User: Which surface of the target, a bacterial FmdB zinc ribbon domain-containing regulatory protein, does this antibody Fv cover?

Target: MKFLYKFACFDCRVAFKRRATKESNTGSTWQADSEVVHNCPNCGRRMAFLGRNFRAPKQSDKNRWQSAMLLWEAGFRYCGSGYHEDPALPESKAEAIEFIKNNLSHTQRIASGSCWEKYI

Starting Fv: VH: QITLKESGPTLVKPTQTLTLTCTVSGFSLTYYTVNWIRQPPGKALEWLGVIYGNGSKLYNAAFMSRLTITKDNSKNQVVLTMNNMDPVDTATYYCARVKVLDPVAVLAYWGQGTLVTVSS VL: DIQMTQSPSSLSASVGDRVTITCKASQDIYGFLAWYQQKPGKAPKLLIYDASTRATGVPDRFSGSGYGTDFTFTISSLQPEDIATYFCQQLDDPYYTFGQGTKLEIK

Here is the predicted structure of the unmutated complex.
């Protein structure tokens, strides 16, 4: 069975469940990036791969969406099989900024964080 | 209240160009897509294409060579242009918008449609 | 393109009957399927999305099931107002494709 993953459009504050691997690859709960490009059905912009475990906030909840965006930029993904001792990912912008500084070795920080240095 | 309404000629001759306007209300074209779908009498719906909030477009390959979708955000209008009409293009033409229903986007808002007849 | 094959093409049933319509996708679309009701001269109305989730305001007698390629739409007890054509649509590929429809009539 191939895994489905969450992709988000941060501009529209929406998320969608999509495949993230090419036909020959079943993927992993620890998938860090997508092999497949998906565009937002609302605005048409390329969506961000967030991981299997992401649960979209209400569209109106800008604070939670900003938290998700900062964590994504810093290399965090909503991934894993559920067993690890690291703290849960935060749900507010202010908490996310502090969390990133203190959790660079976090089990769910599995992507190449091209922008993570600007949060230190 | 979200509404879409198709307008334009109901009769065109073979080889002529069809121009239909979708006038929208209750949402901004800068953030949301509009799709064009048609239904030949007694036949299945055929998706023609979409214009996204950011102005990018996707067309059904079967119609791509003769189809153009444009919009004017300030007038709340989306325009379908289809060249070289043929009697097989006789159909009811709909404009429609997706609704985000976690975890999918689905065509939930439809215009009432306009029947276009192509005949000599 | 993902081909959607729907059956039967037409169906007659009595009020109170259980009605079943099927849809088959030409490739795995997971649960990415919607069902619509279309009455004569009207635009389609969404009934079911994500294979089995009822849209807001849709009566409990309408249900959907399936995963992968084979999908089923059921009306548990047919009502007179359910006379319509029913379509499936795949939601997996942005090139939207639809089943050819099932015309439902009362005996």

Expert: It covers a strand around F16 and K17, nearby loop residues including K2, L4 and R19, and a cysteine-bearing loop from P41 to G44. The heavy chain (HC) meets that loop and the strand, while the light chain (LC) lies against K2, L4, K17 and R19.

Antibody residues carry HC or LC, and unprefixed residues belong to the target. Numbering is sequential along each chain. Each mutant is made from and compared with the baseline, the best design so far. All structures here are computed, so every effect on binding is a prediction, not a measurement.

User: What does HC V100W/V104Y do?

Expert: It is predicted to be harmful. In CDR-H3, HC V100 rests against V14 and F16, and HC V104 grazes F16. Two large rings may crowd the strand, but the mutant has no reliable pose, and neither mutation can be singled out.

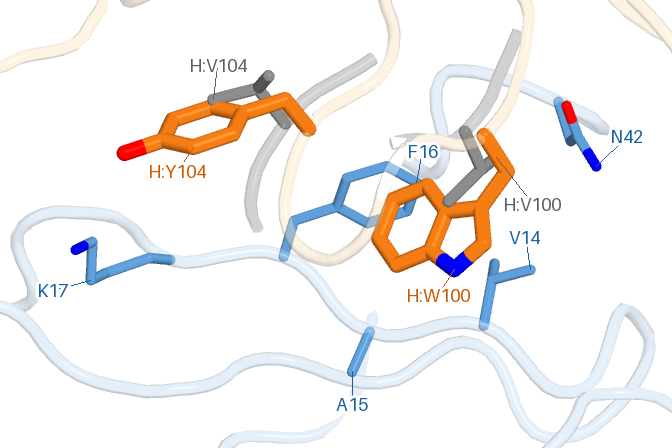
HC V100W/V104Y laid onto the baseline pose near V14 through K17, with old side chains gray, new ones orange and target residues blue. These views use one predicted model apiece and draw its polar contacts as dashes; some don't hold up in repeat predictions, and the text doesn't count them.

User: And HC Y32Q/V98T?

Expert: This pair is also predicted to be harmful. HC Y32 in CDR-H1 lies against N42, while HC V98 lightly touches P41 and N42. More polar side chains might cover this loop less well, though their placement is uncertain.

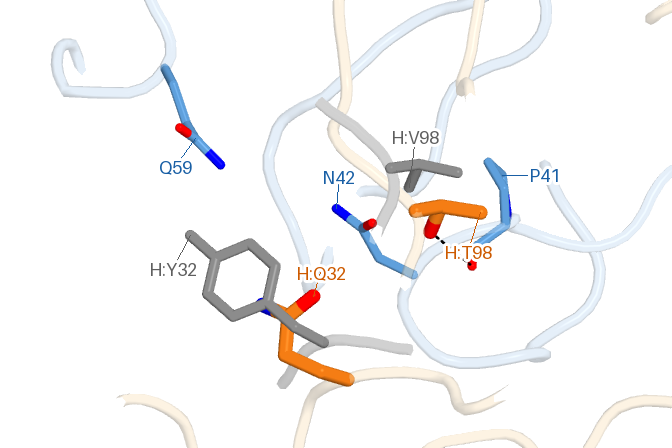
HC Y32Q/V98T with P41, N42 and Q59.

User: What about HC V98Q alone?

Expert: The prediction is that it is harmful. Valine only brushes P41 and N42, and the mutant cannot be placed with confidence, so the contacts leave the result unexplained.

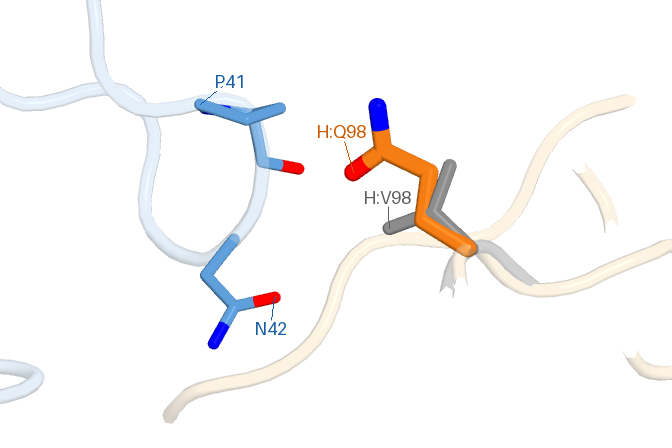
HC V98Q overlaid on the baseline pose beside P41 and N42.

User: How does HC V100N/LC D28Q fare?

Expert: It is predicted to be harmful. Asparagine puts a polar amide where valine meets the hydrophobic V14 and F16, a plausible cost. LC D28 has no steady contact in this baseline, but its mutation may contribute too, and the mutant's pose is uncertain.

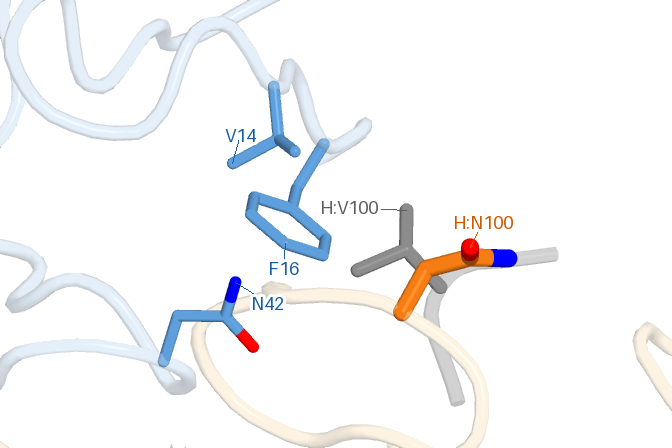
HC V100N overlaid on the baseline pose near V14, F16 and N42.

User: What happens with HC T33Y?

Expert: A harmful effect is predicted. HC T33 hydrogen-bonds to the backbone of P41, rests on N42 and shares a backbone hydrogen bond with it. Tyrosine may be too large for such a close fit, though no dependable pose confirms this.

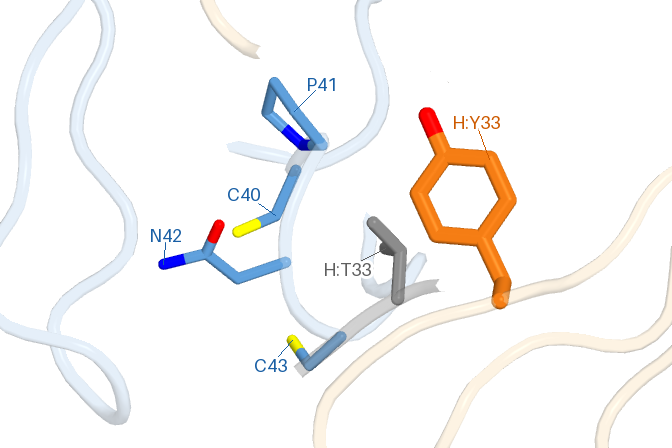
HC T33Y beside the loop from C40 to C43.

User: And HC P103I?

Expert: Isoleucine is predicted to be harmful here. HC P103 in CDR-H3 lies against K17, and their backbones share a hydrogen bond. The mutant's placement is unresolved, so it is unclear what goes missing.

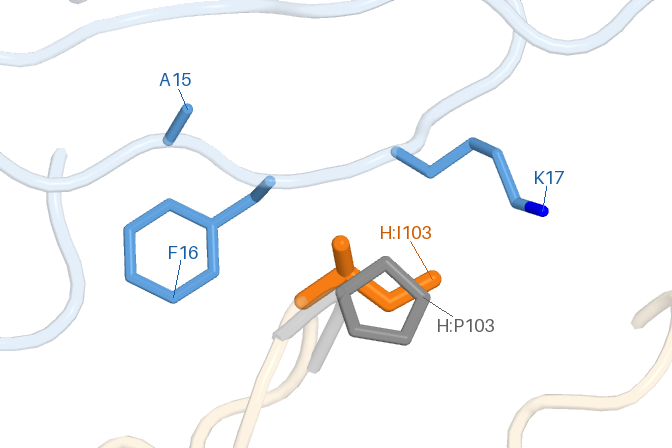
HC P103I with A15, F16 and K17.

User: What does HC N54L/LC D92Y do?

Expert: Together they are predicted to be harmful. HC N54 in CDR-H2 hydrogen-bonds to the backbone of C43 through both its backbone and its side chain, and leucine cannot supply the second bond. LC D92 in CDR-L3 has no stable partner in this baseline. The pose is uncertain, and either mutation could matter.

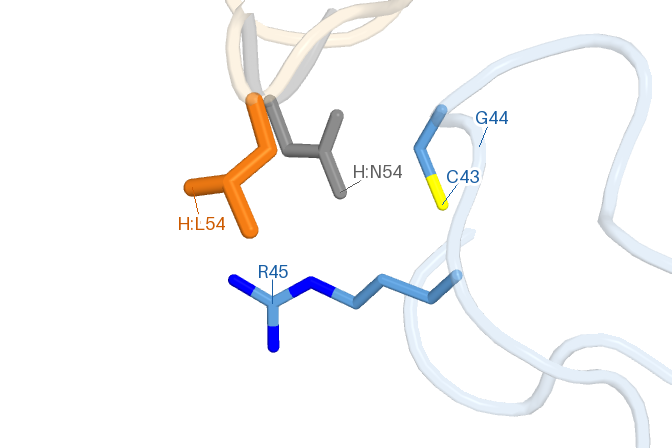
HC N54L overlaid on the baseline pose near C43, G44 and R45.

User: And HC N54D/LC D92G, at the same positions?

Expert: This too is predicted to be harmful. Aspartate keeps asparagine's size but lacks its side-chain hydrogen-bond donor, while glycine may loosen CDR-L3. Without a trustworthy pose, both remain conjectures.

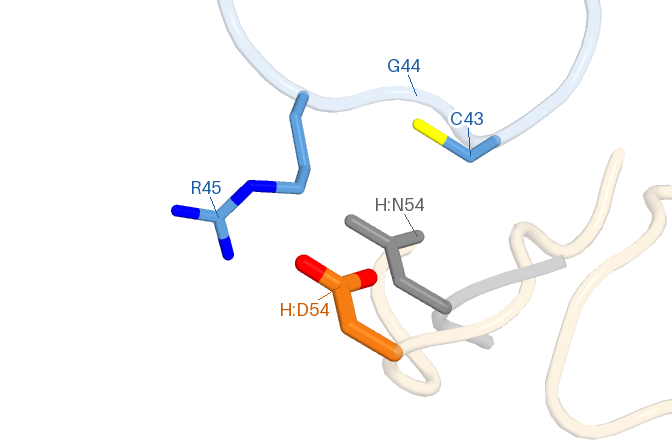
HC N54D with C43, G44 and R45.

User: What about HC P103E?

Expert: It is predicted to be very helpful, and it joins the baseline. Glutamate keeps proline's packing and backbone hydrogen bond with K17, adds packing against K6, A15 and F16, and forms a salt bridge with K6. Elsewhere, HC N54 gains contact with G44, HC V104 meets K17, and LC D28 gains a backbone hydrogen bond with R19, while HC A105 loses F16. Since isoleucine brings no such benefit, charge pairing probably matters more than simply removing proline.

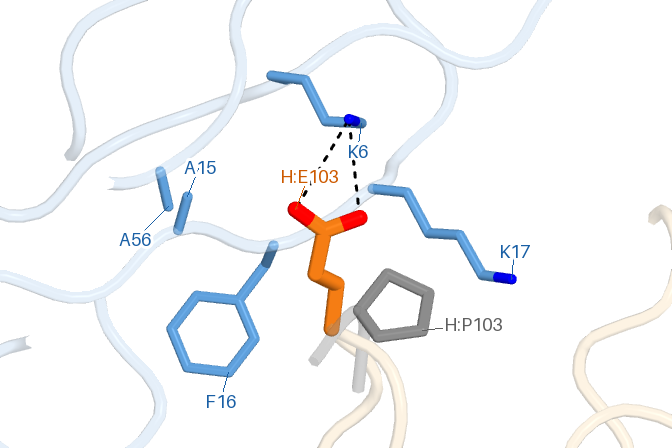
HC P103E with K6, A15, F16, K17 and A56.

User: How does HC Y31K compare?

Expert: It is predicted to be helpful and is carried forward. Tyrosine and lysine at this CDR-H1 position both just skim C12, N42 and C43, so the contacts do not explain the gain.

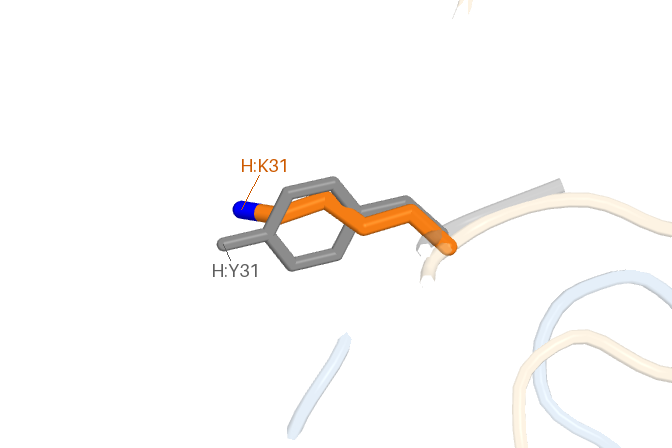
HC Y31K, with no target residue close enough to be drawn.

User: What does HC N54F do?

Expert: The mutation is predicted to be harmful. Phenylalanine retains the bond between the backbones at C43 and lies against D11, C43 and R45, but loses the side-chain hydrogen bond and the contact with G44. The new packing apparently does not make up for that.

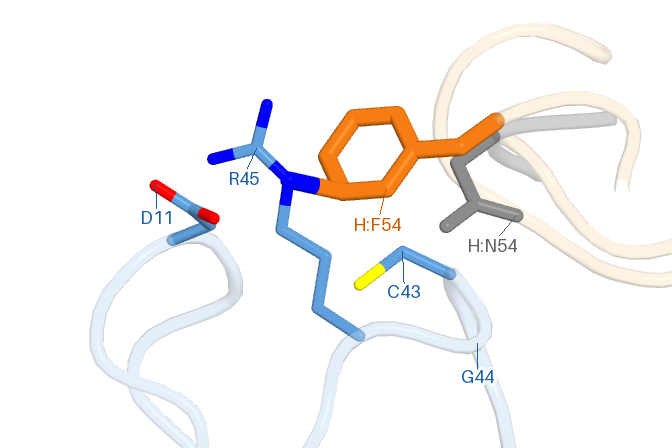
HC N54F with D11, C43, G44 and R45.

User: And HC G53K/A105G?

Expert: That combination is predicted to be very harmful. The backbone of HC G53 hydrogen-bonds to that of N42, and HC A105 sits against P41. Lysine may not fit so close to the loop, and glycine removes alanine's contacting methyl group. No reliable pose emerges, and the two effects cannot be separated.

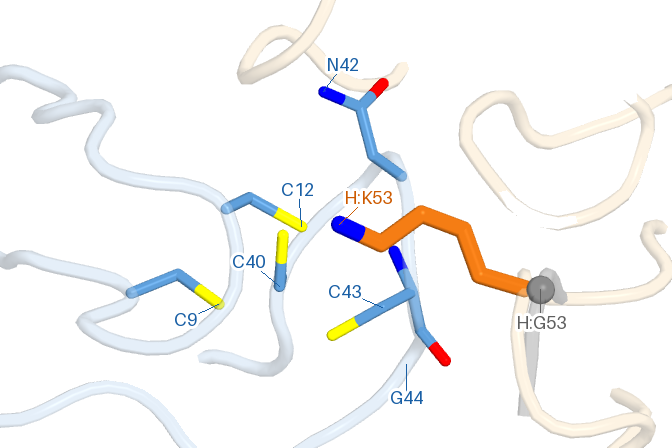
HC G53K overlaid on the baseline pose near N42, G44 and cysteines C9, C12, C40 and C43.

User: What happens with LC D92L?

Expert: It is predicted to be very harmful. In the current baseline, LC D92 forms salt bridges with R18 and R19 and a backbone hydrogen bond with R18, whereas leucine merely grazes R18. HC E103 and HC V104 also lose their packing against K17, and LC D28 its bond to R19, although HC V100 gains V14. The negative charge seems to help seat both chains on this basic surface.

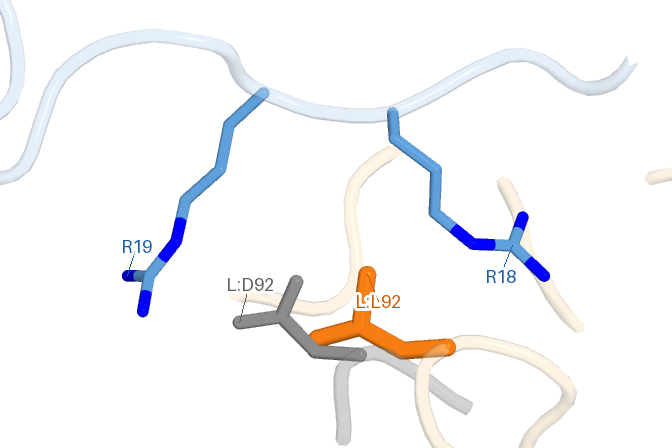
LC D92L with R18 and R19.

User: And LC D92G?

Expert: Glycine is predicted to be harmful. It holds none of aspartate's contacts, LC D28 loses its hydrogen bonds with R19 and S24, and HC E103 loses its packing against K17. That both a bulky and a tiny replacement fare worse suggests the missing carboxylate is the shared cause.

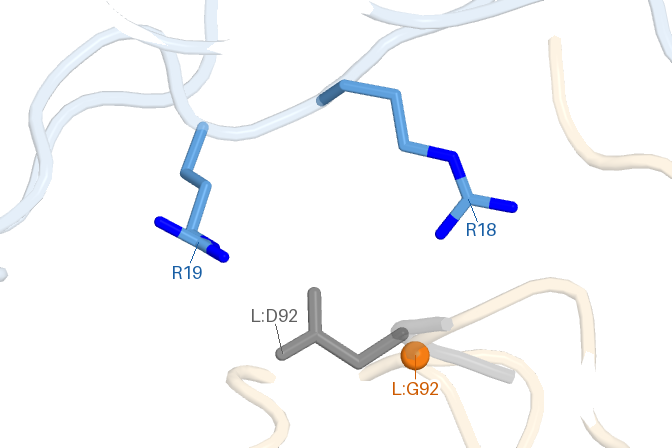
LC D92G with R18 and R19.

User: How about HC N54H?

Expert: It is predicted to be harmful. Histidine keeps both hydrogen bonds to C43 and the packing against C43 and G44, and also reaches R45. HC T33 even gains hydrogen bonds with P41 and N42. The contacts do not account for the loss, though a ring may suit this site less well than a compact amide.

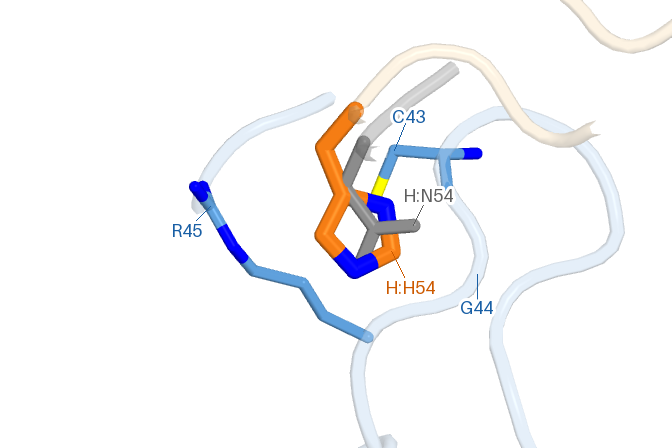
HC N54H with C43, G44 and R45.

User: What does HC A105Y/LC Y30F do?

Expert: The pair is predicted to be helpful, and both mutations enter the baseline. Where alanine touches only P41, HC Y105 spans F16, R18 and P41, linking strand and loop. LC F30 in CDR-L1 keeps tyrosine's contacts with K2, L4 and R19 and adds S24. HC T33 gains packing and a hydrogen bond at P41, and LC D28 settles against S24, while HC E103 loses packing against K17 and LC D92 its salt bridge with R18. Broader aromatic coverage may explain the gain, but neither mutation can take the credit alone.

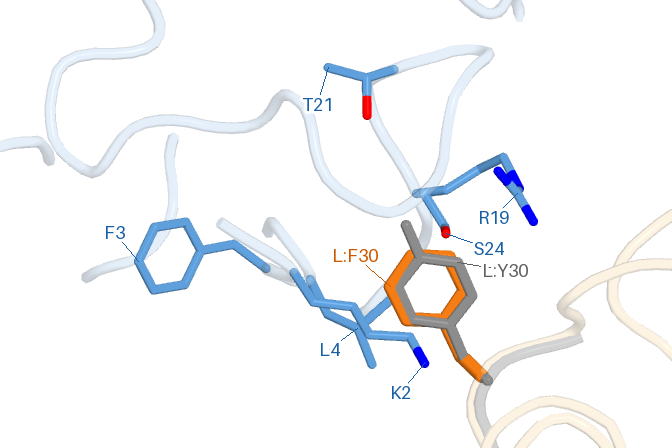
LC Y30F with K2, L4, R19, S24 and their neighbors.

User: And HC K31E/Y52L?

Expert: This mutant is predicted to be very harmful. HC Y52 in CDR-H2 covers P41, C43 and G44, but leucine reaches only G44. HC G53 loses its backbone bond with N42, HC T33 its packing against N42, and HC N54 its contact with G44. HC E31 skims N42 and C43 just as lysine does. The lost ring is a plausible cause, though the charge reversal may contribute.

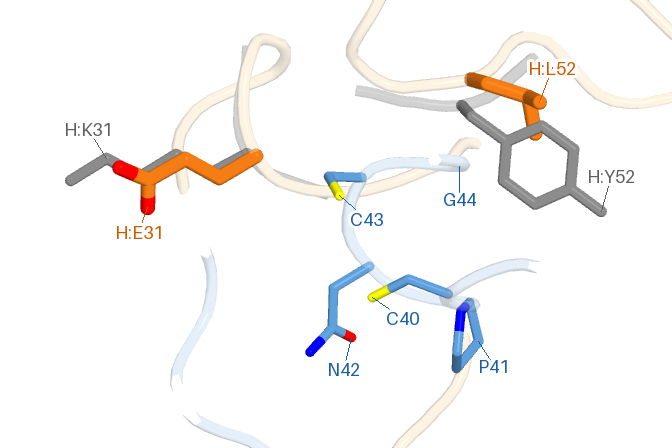
HC K31E/Y52L beside the loop from C40 to G44.

User: Which design ranks highest overall?

Expert: The one carrying HC Y31K/P103E/A105Y and LC Y30F. It is predicted to be far better than the starting Fv, and its interface is modeled with confidence.

Final Fv: VH: QITLKESGPTLVKPTQTLTLTCTVSGFSLTKYTVNWIRQPPGKALEWLGVIYGNGSKLYNAAFMSRLTITKDNSKNQVVLTMNNMDPVDTATYYCARVKVLDEVYVLAYWGQGTLVTVSS VL: DIQMTQSPSSLSASVGDRVTITCKASQDIFGFLAWYQQKPGKAPKLLIYDASTRATGVPDRFSGSGYGTDFTFTISSLQPEDIATYFCQQLDDPYYTFGQGTKLEIK

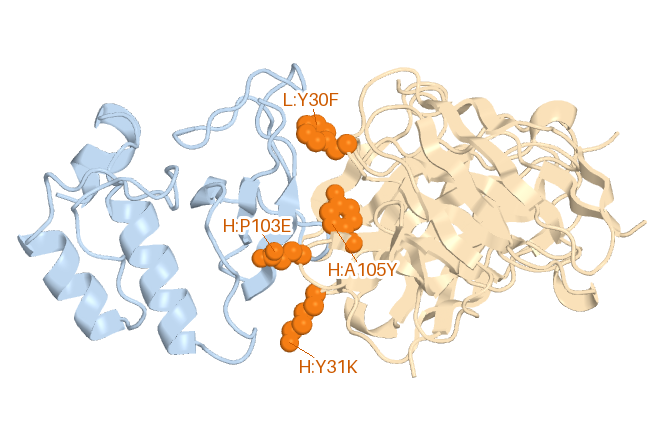
The whole final complex, with the target pale blue, the binder pale orange and side chains that differ from the start as orange spheres.

User: What does this target want from a binder?

Expert: The predictions favor acidic side chains facing its basic residues. The clearest cases are HC E103 at K6 and LC D92 beside R18 and R19, each supported by single mutations. The final model also pairs LC D28 with K2 and LC D50 with K17.

They favor aromatic cover as well: HC Y52 over P41, C43 and G44, HC Y105 across F16, R18 and P41, and LC F30 and LC F32 around L4. This evidence comes from paired mutations and modeled contacts, so it is less direct.

Along the backbone from P41 to C43, they favor compact residues that make hydrogen bonds, namely HC T33, HC G53 and HC N54, with HC V98 and HC V100 supplying small hydrophobic contacts at P41 and F16. They argue against rings at HC 33 or HC 54, glutamine at HC 98, isoleucine at HC 103, and giving up the acid at LC 92.